# Mutating a minibinder against 50S ribosomal protein L23

The target was 50S ribosomal protein L23 from a termite gut metagenome.

Target sequence: MEYTTAPLRKVISPKETLKNLPIGVEYEILAKDIKSNVLRSMKTQLEREFDMKFKVSEAGLVDRTKVTRLK

Starting binder: MSEEELALYRSLFENMSIRELASFLEIVEEHIAKGKAGEPPDGDEPLSPRQIADHEELARVTRIVLAEKRAAAS

Here is the predicted structure of the unmutated complex.
């Protein structure tokens, strides 16, 4: 097992995050991690490329977005 | 827009091909058009004016990066 002593910041991939969500579970994604405008547009792109469906909502939220993968 | 903000968006788009980024831009523009028409983009609630403005900023940056990628490929 190899460790680096330098802290690494992994870039969050919105597409990979959405593609890996379990079906039927509601998640909250912090705006600091992925902004809602990006999530809404990336999910639509995935829905067109794959047989996936998502629900995205900001209702009642300030700093985060709710995402549910439906299929 | 500041150069720092532009750099953050460039990091977001770094691994997207010209085709992927052009498709992404089309989608952002569709969301803006639906928001201005009062229509929800995916059956959710309509976008607020602030959300529309956020999408317009995203579209503008996407156009800049797309133009840069196309210039680099020529």
């Amino acid at each position: 097992m190899e460790y680096t002593t330098a802290p690494l910041r992994k870039v969050i991939s919105p597409k990979e995050t959405l593609k890996n969500l379990p079906i039927g579970v509601e998640y909250e994604i912090l705006a600091k991690d992925i902004k809602s405008n990006v999530l809404r547009s990336m999910k639509t792109q995935l829905e067109r490329e794959f047989d996936m469906k998502f629900k995205v909502s900001e209702a009642g939220l300030v700093d985060r977005t709710k995402v549910t993968r439906l299929k | 827009m500041s150069e720092e903000e532009l750099a953050l968006y460039r990091s977001l788009f770094e691994n997207m091909s010209i085709r992927e980024l052009a498709s992404f831009l089309e989608i952002v523009e569709e969301h803006i058009a639906k928001g201005k028409a009062g229509e929800p983009p995916d059956g959710d609630e309509p976008l607020s004016p602030r959300q529309i403005a956020d999408h317009e900023e995203l579209a503008r940056v996407t156009r800049i990066v797309l133009a840069e990628k196309r210039a680099a490929a020529s």

All structures and binding effects here were computed, so experiments would be needed to confirm them.

## Trial 1

The first mutation was A to R at position 53, a site in the binder's third helix with no lasting target contact. The variant ranked about level with the starting design, which remained the current lead. The arginine found no partner either.

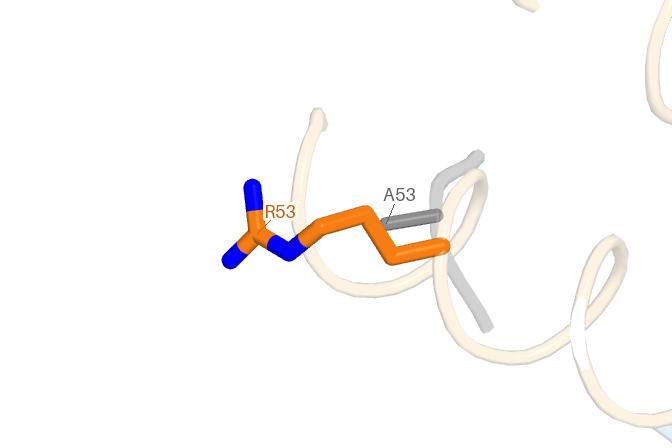
A to R at position 53, old side chain gray and new orange, with no target residue (blue in other close-ups) near enough to draw. The close-ups each come from a single predicted structure, whose polar contacts are dashed; some don't hold up in repeat predictions, and the text doesn't count them.

## Trial 2

This trial combined S to T at position 23, Q to D at position 51 and L to I at position 58. Originally, S23 grazed target Q45, Q51 hydrogen-bonded to target E58, and L58 rested against target N37 and V38. The combination was expected to hurt. T23 settled against target Q45, D51 switched to target N37, and I58 kept leucine's partners. Losing hydrogen bonds to target E58 and, from binder H31, to target T44 may have outweighed the gains.

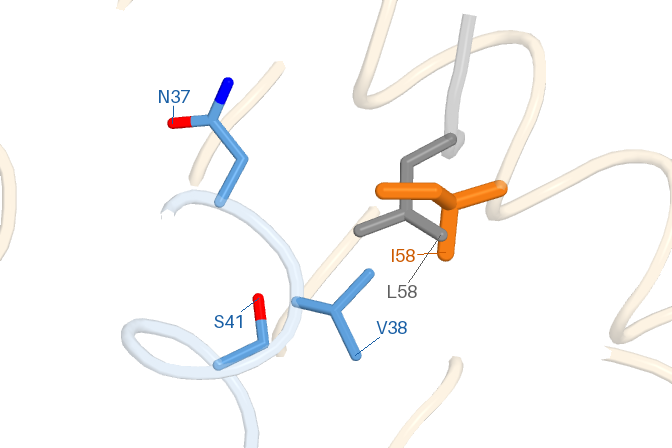
L to I at position 58, beside target N37, V38 and S41.

## Trial 3

Next came S to Y at position 23, E to D at position 30 and D to Y at position 44. S23 lay near target Q45, while E30 and D44 formed salt bridges with target R48 and R40, respectively. Predicted binding hardly changed. Y23 leaned on target Q45, the shorter D30 kept its bridge, and Y44 lost contact, so gains and losses may have balanced.

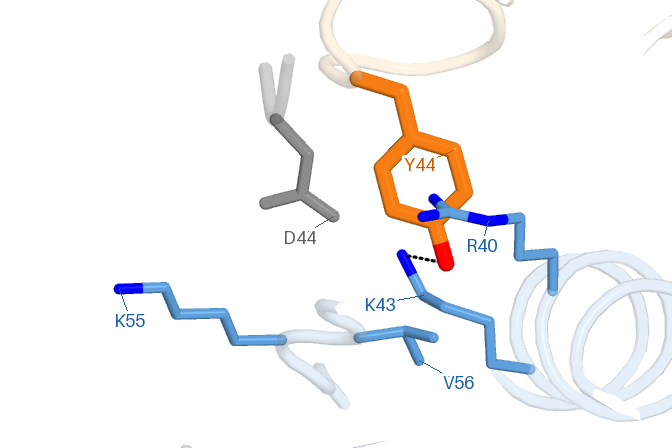
D to Y at position 44, with target R40, K43, K55 and V56.

## Trial 4

The binder's long loop received D to Y at position 42, D to E at position 44 and L to M at position 47. D42 had bridged to target K43 and hydrogen-bonded to target T44, while D44 and L47 engaged target R40. The variant was predicted to bind more weakly. Y42 lay against target R40, but E44 and M47 disengaged, suggesting a cost to leaving this basic patch without its acidic partners.

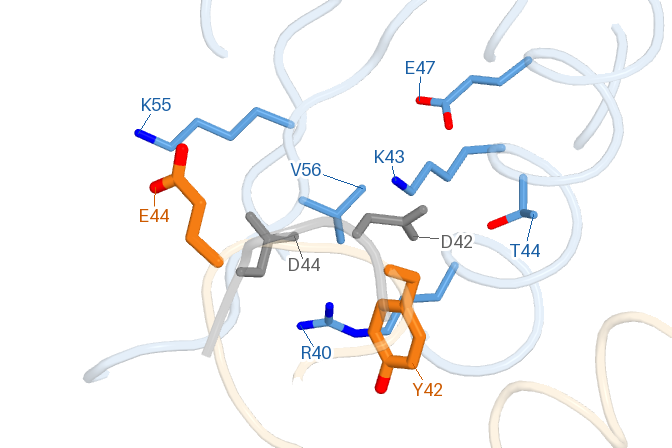
D to Y at position 42 and D to E at position 44, near target R40, K43, T44 and E47.

## Trial 5

The second helix took E to Y at position 20, I to Y at position 27 and E to R at position 30. The glutamates had paired with target K15 and R48, and I27 sat against target S41, T44, Q45 and R48. This design ranked far worse. It could not be placed reliably on the target, leaving its contacts unknown. Lost charge pairing and crowding at position 27 were plausible causes.

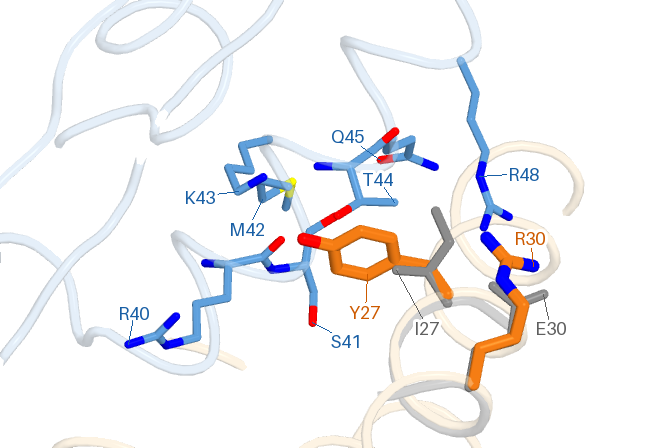
I to Y at position 27 and E to R at position 30, laid onto the earlier design's pose near target S41, T44, Q45 and R48.

## Trial 6

The mutations were Y to D at position 9, S to A at position 23 and V to H at position 28. The old residues only brushed the target, Y9 at K35 and N37, S23 at Q45, and V28 at S41. The result was expected to be a weaker binder. D9 bridged to target K35, A23 met target Q45, and H28 hydrogen-bonded to target S41. However, binder D54 let go of target N37 and binder I27 of target R48, perhaps costing more than was gained.

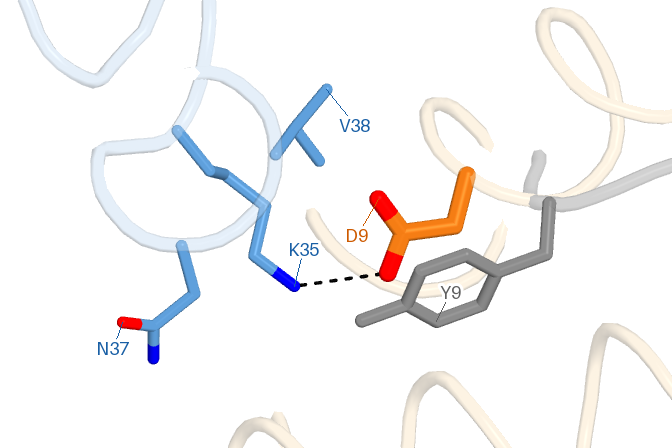
Y to D at position 9, with target K35, N37 and V38.

## Trial 7

F to T at position 24 came with E to Y at position 30 and D to K at position 54. F24 had covered target S41 and M42, E30 paired with target R48, and D54 contacted target N37. Predicted binding weakened. T24 hydrogen-bonded to target Q45 and K54 retained a backbone hydrogen bond to target N37, but the salt bridges from binder positions 20 and 30 disappeared. Removing nonpolar cover from target M42 may also have hurt.

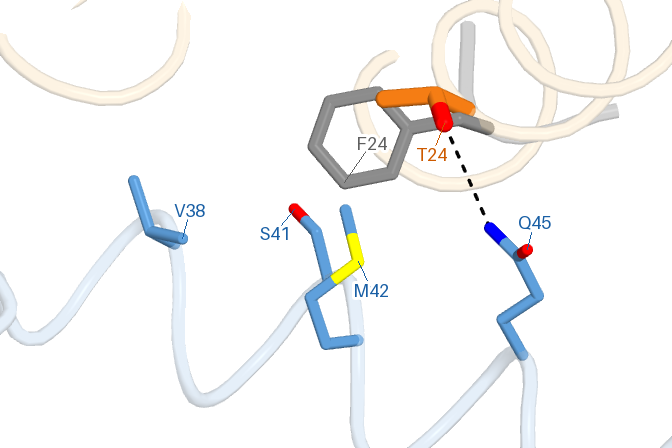
F to T at position 24, facing target V38, S41, M42 and Q45.

## Trial 8

This trial made M to L at position 16, F to L at position 24 and E to I at position 45. M16 and F24 both touched target M42, and E45 skimmed target A59. The ranking barely moved. L16 made only faint contact and I45 none, but L24 still covered target S41 and M42. Binder F13 also reached that methionine, possibly compensating for the smaller side chains.

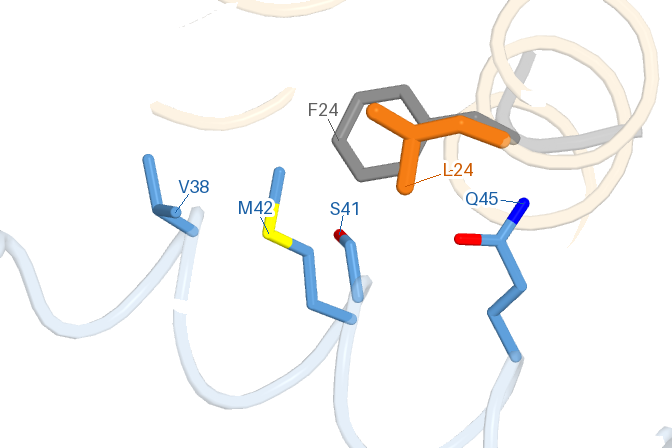
F to L at position 24, facing target V38, S41, M42 and Q45.

## Trial 9

I to L at position 27 was joined by H to N at position 55 and L to N at position 58. I27 had lain along the target helix from S41 to R48, H55 against target N37, and L58 against target N37 and V38. The variant was predicted to bind far more weakly. L27 lost target S41, and both asparagines made only glancing contact. A polar residue probably suited target V38 poorly, though no mutation was isolated.

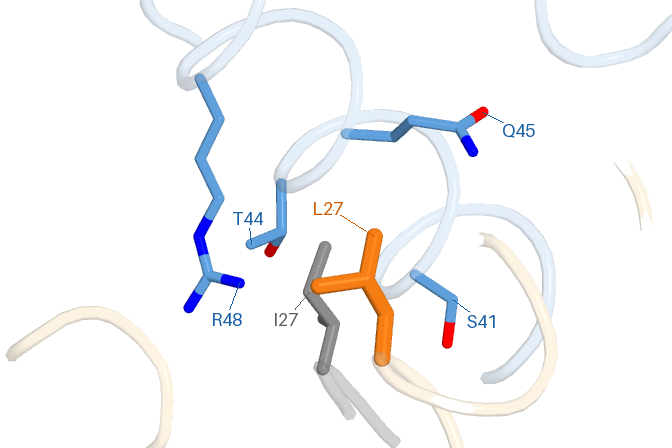
I to L at position 27, with target S41, T44, Q45 and R48.

## Trial 10

L to I at position 47 altered a loop residue resting on target R40. It was expected to make little difference. Isoleucine kept that contact, suggesting that either shape could lie along the arginine's nonpolar stem.

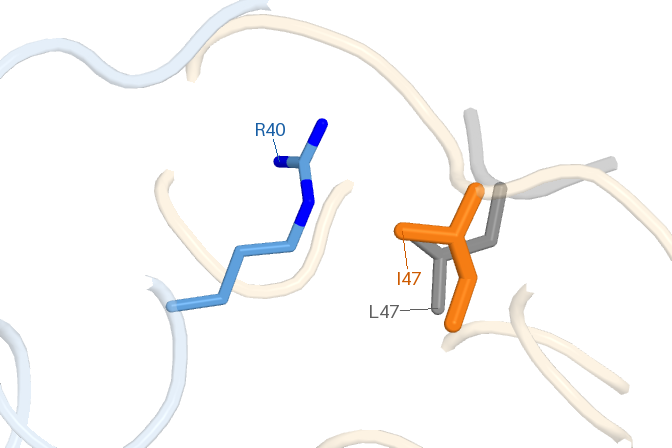
L to I at position 47, beside target R40.

## Trial 11

The starting design, still the current lead, received L to H at position 8, N to L at position 15 and I to V at position 27. Only I27 had steady contacts, with target S41, T44, Q45 and R48. The variant ranked better and became the current lead. H8 hydrogen-bonded to the backbone of target D33, L15 reached target V11, and V27 kept all of isoleucine's partners except R48. Extending the interface onto these target loops was a likely reason.

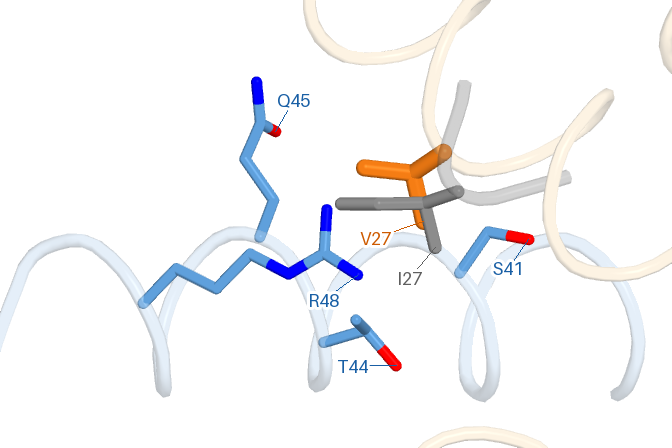
I to V at position 27, with target S41, T44, Q45 and R48.

## Trial 12

L to R at position 6 changed a first-helix residue with no persistent target contact. The mutation was expected to hurt and was dropped. R6 also stayed clear of the target, while binder Y9 and L12 gained contact with target V38. The contacts did not explain the decline.

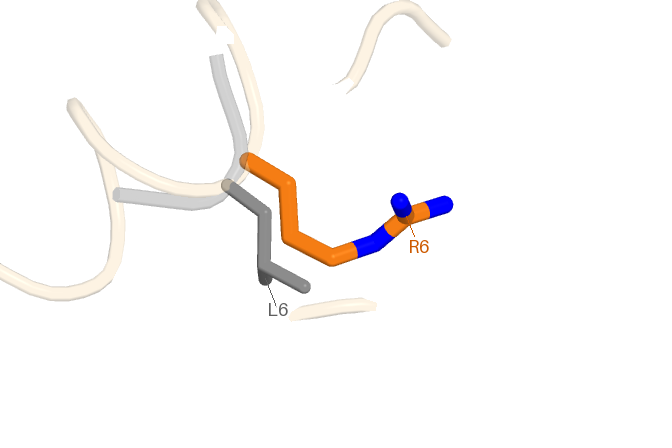
L to R at position 6, with no target residue close enough to show.

## Trial 13

H to L at position 8 reverted the residue bonded to the backbone of target D33. This ranked worse than the current lead. Leucine, whose side chain cannot hydrogen-bond, made no stable contact. Because it came alone, the reversion supported a contribution from histidine in trial 11.

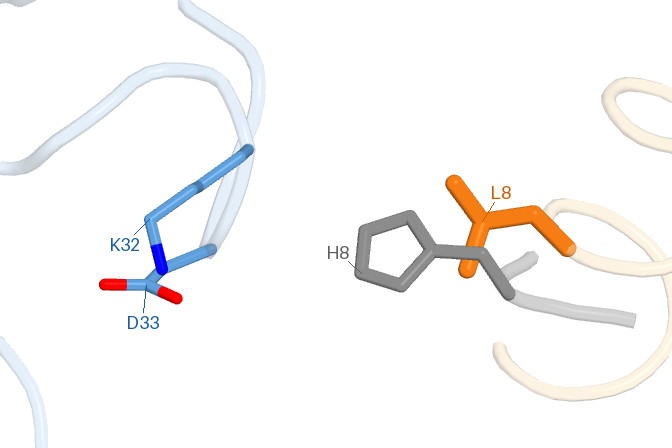
H to L at position 8, near target K32 and D33.

## Trial 14

F to L at position 13 replaced a first-helix residue lacking steady target contact. The variant was predicted to bind more tightly and became the current lead. L13 made no lasting contact either, but binder H8 now nestled against target K32 and K35, and binder Y9 against target K35. The smaller side chain may have let the helix seat better.

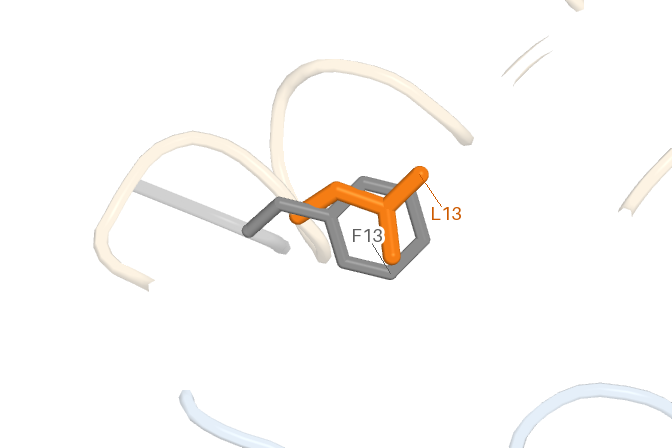
F to L at position 13, with no target residue within drawing range.

## Trial 15

H to L at position 8 returned alongside G to E at position 43 and H to N at position 55. H8 had bonded to the backbone of target K32 and D33, G43 had no partner, and H55 touched target N37. A weaker binder was expected, so the current lead stayed. L8 lay against the target loop without those hydrogen bonds, probably part of the cost, while E43 and N55 scarcely reached the target.

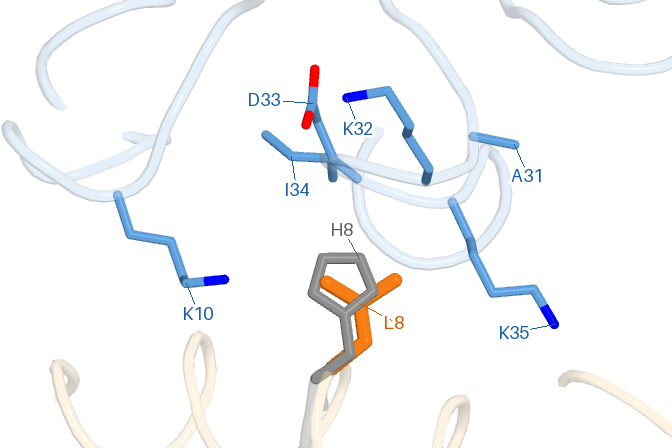
H to L at position 8, with target residues including K32, D33 and K35.

## Trial 16

This trial combined A to R at position 37, P to I at position 46 and H to D at position 55. Only H55 had touched the target steadily, at N37. The set was expected to help, and all three mutations entered the current lead. D55 formed a salt bridge with target R40, which also gained a hydrogen bond from binder H31, and binder D42 bridged to target K43. Charge pairing was a plausible explanation, although R37 and I46, both without contacts, could have acted indirectly.

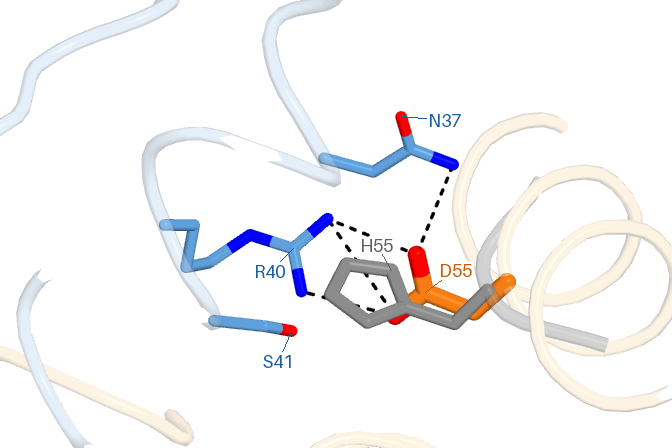
H to D at position 55, near target N37, R40 and S41.

## Trial 17

S to T at position 23 changed a residue hydrogen-bonded to target Q45. The variant ranked about the same, and serine was retained. Threonine packed against that glutamine instead, apparently an even trade.

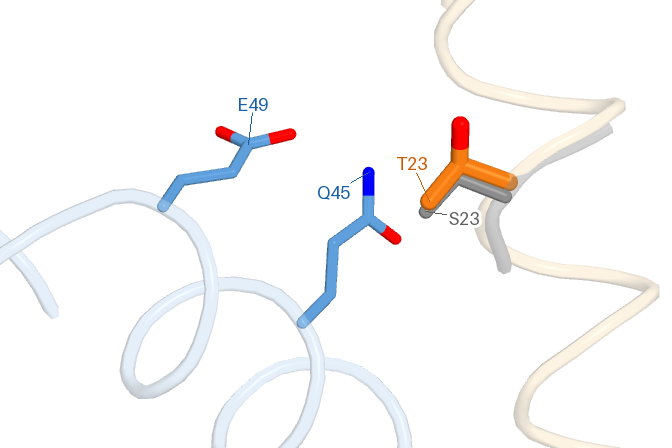
S to T at position 23, with target Q45 and E49.

## The final design and what the predictions favored

The best design came from trial 16, carried the mutations of trials 11, 14 and 16, and ranked far better than the start.

Final binder: MSEEELAHYRSLLELMSIRELASFLEVVEEHIAKGKRGEPPDGDEILSPRQIADDEELARVTRIVLAEKRAAAS

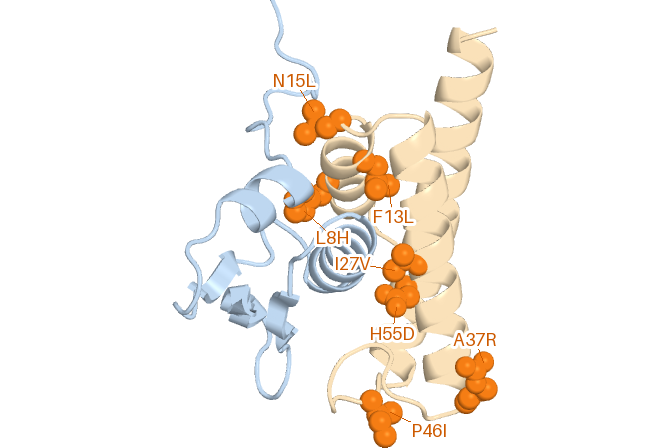
The final complex, with the target pale blue, the binder pale orange and side chains that differ from the start as orange spheres.

The predictions favored a nonpolar center, with binder L12, L15, M16, F24 and L58 covering target V11, P14, I34, V38 and M42. Leucine appeared tolerable at position 24, and valine or isoleucine suited position 27. Around that center, they favored acidic residues at binder positions 20, 30, 42 and 55, facing target K15, R48, K43 and R40, respectively. Binder H31 added hydrogen bonds to target R40 and T44.

Single mutations gave the clearest preferences: histidine over leucine at position 8, leucine over phenylalanine at 13, and leucine over arginine at 6, the last two without direct target contact. Combined mutations argued more tentatively for avoiding polar residues at 24 and 58, tyrosine at 27, asparagine at 55, and loss of the acids at 20, 30 and 42.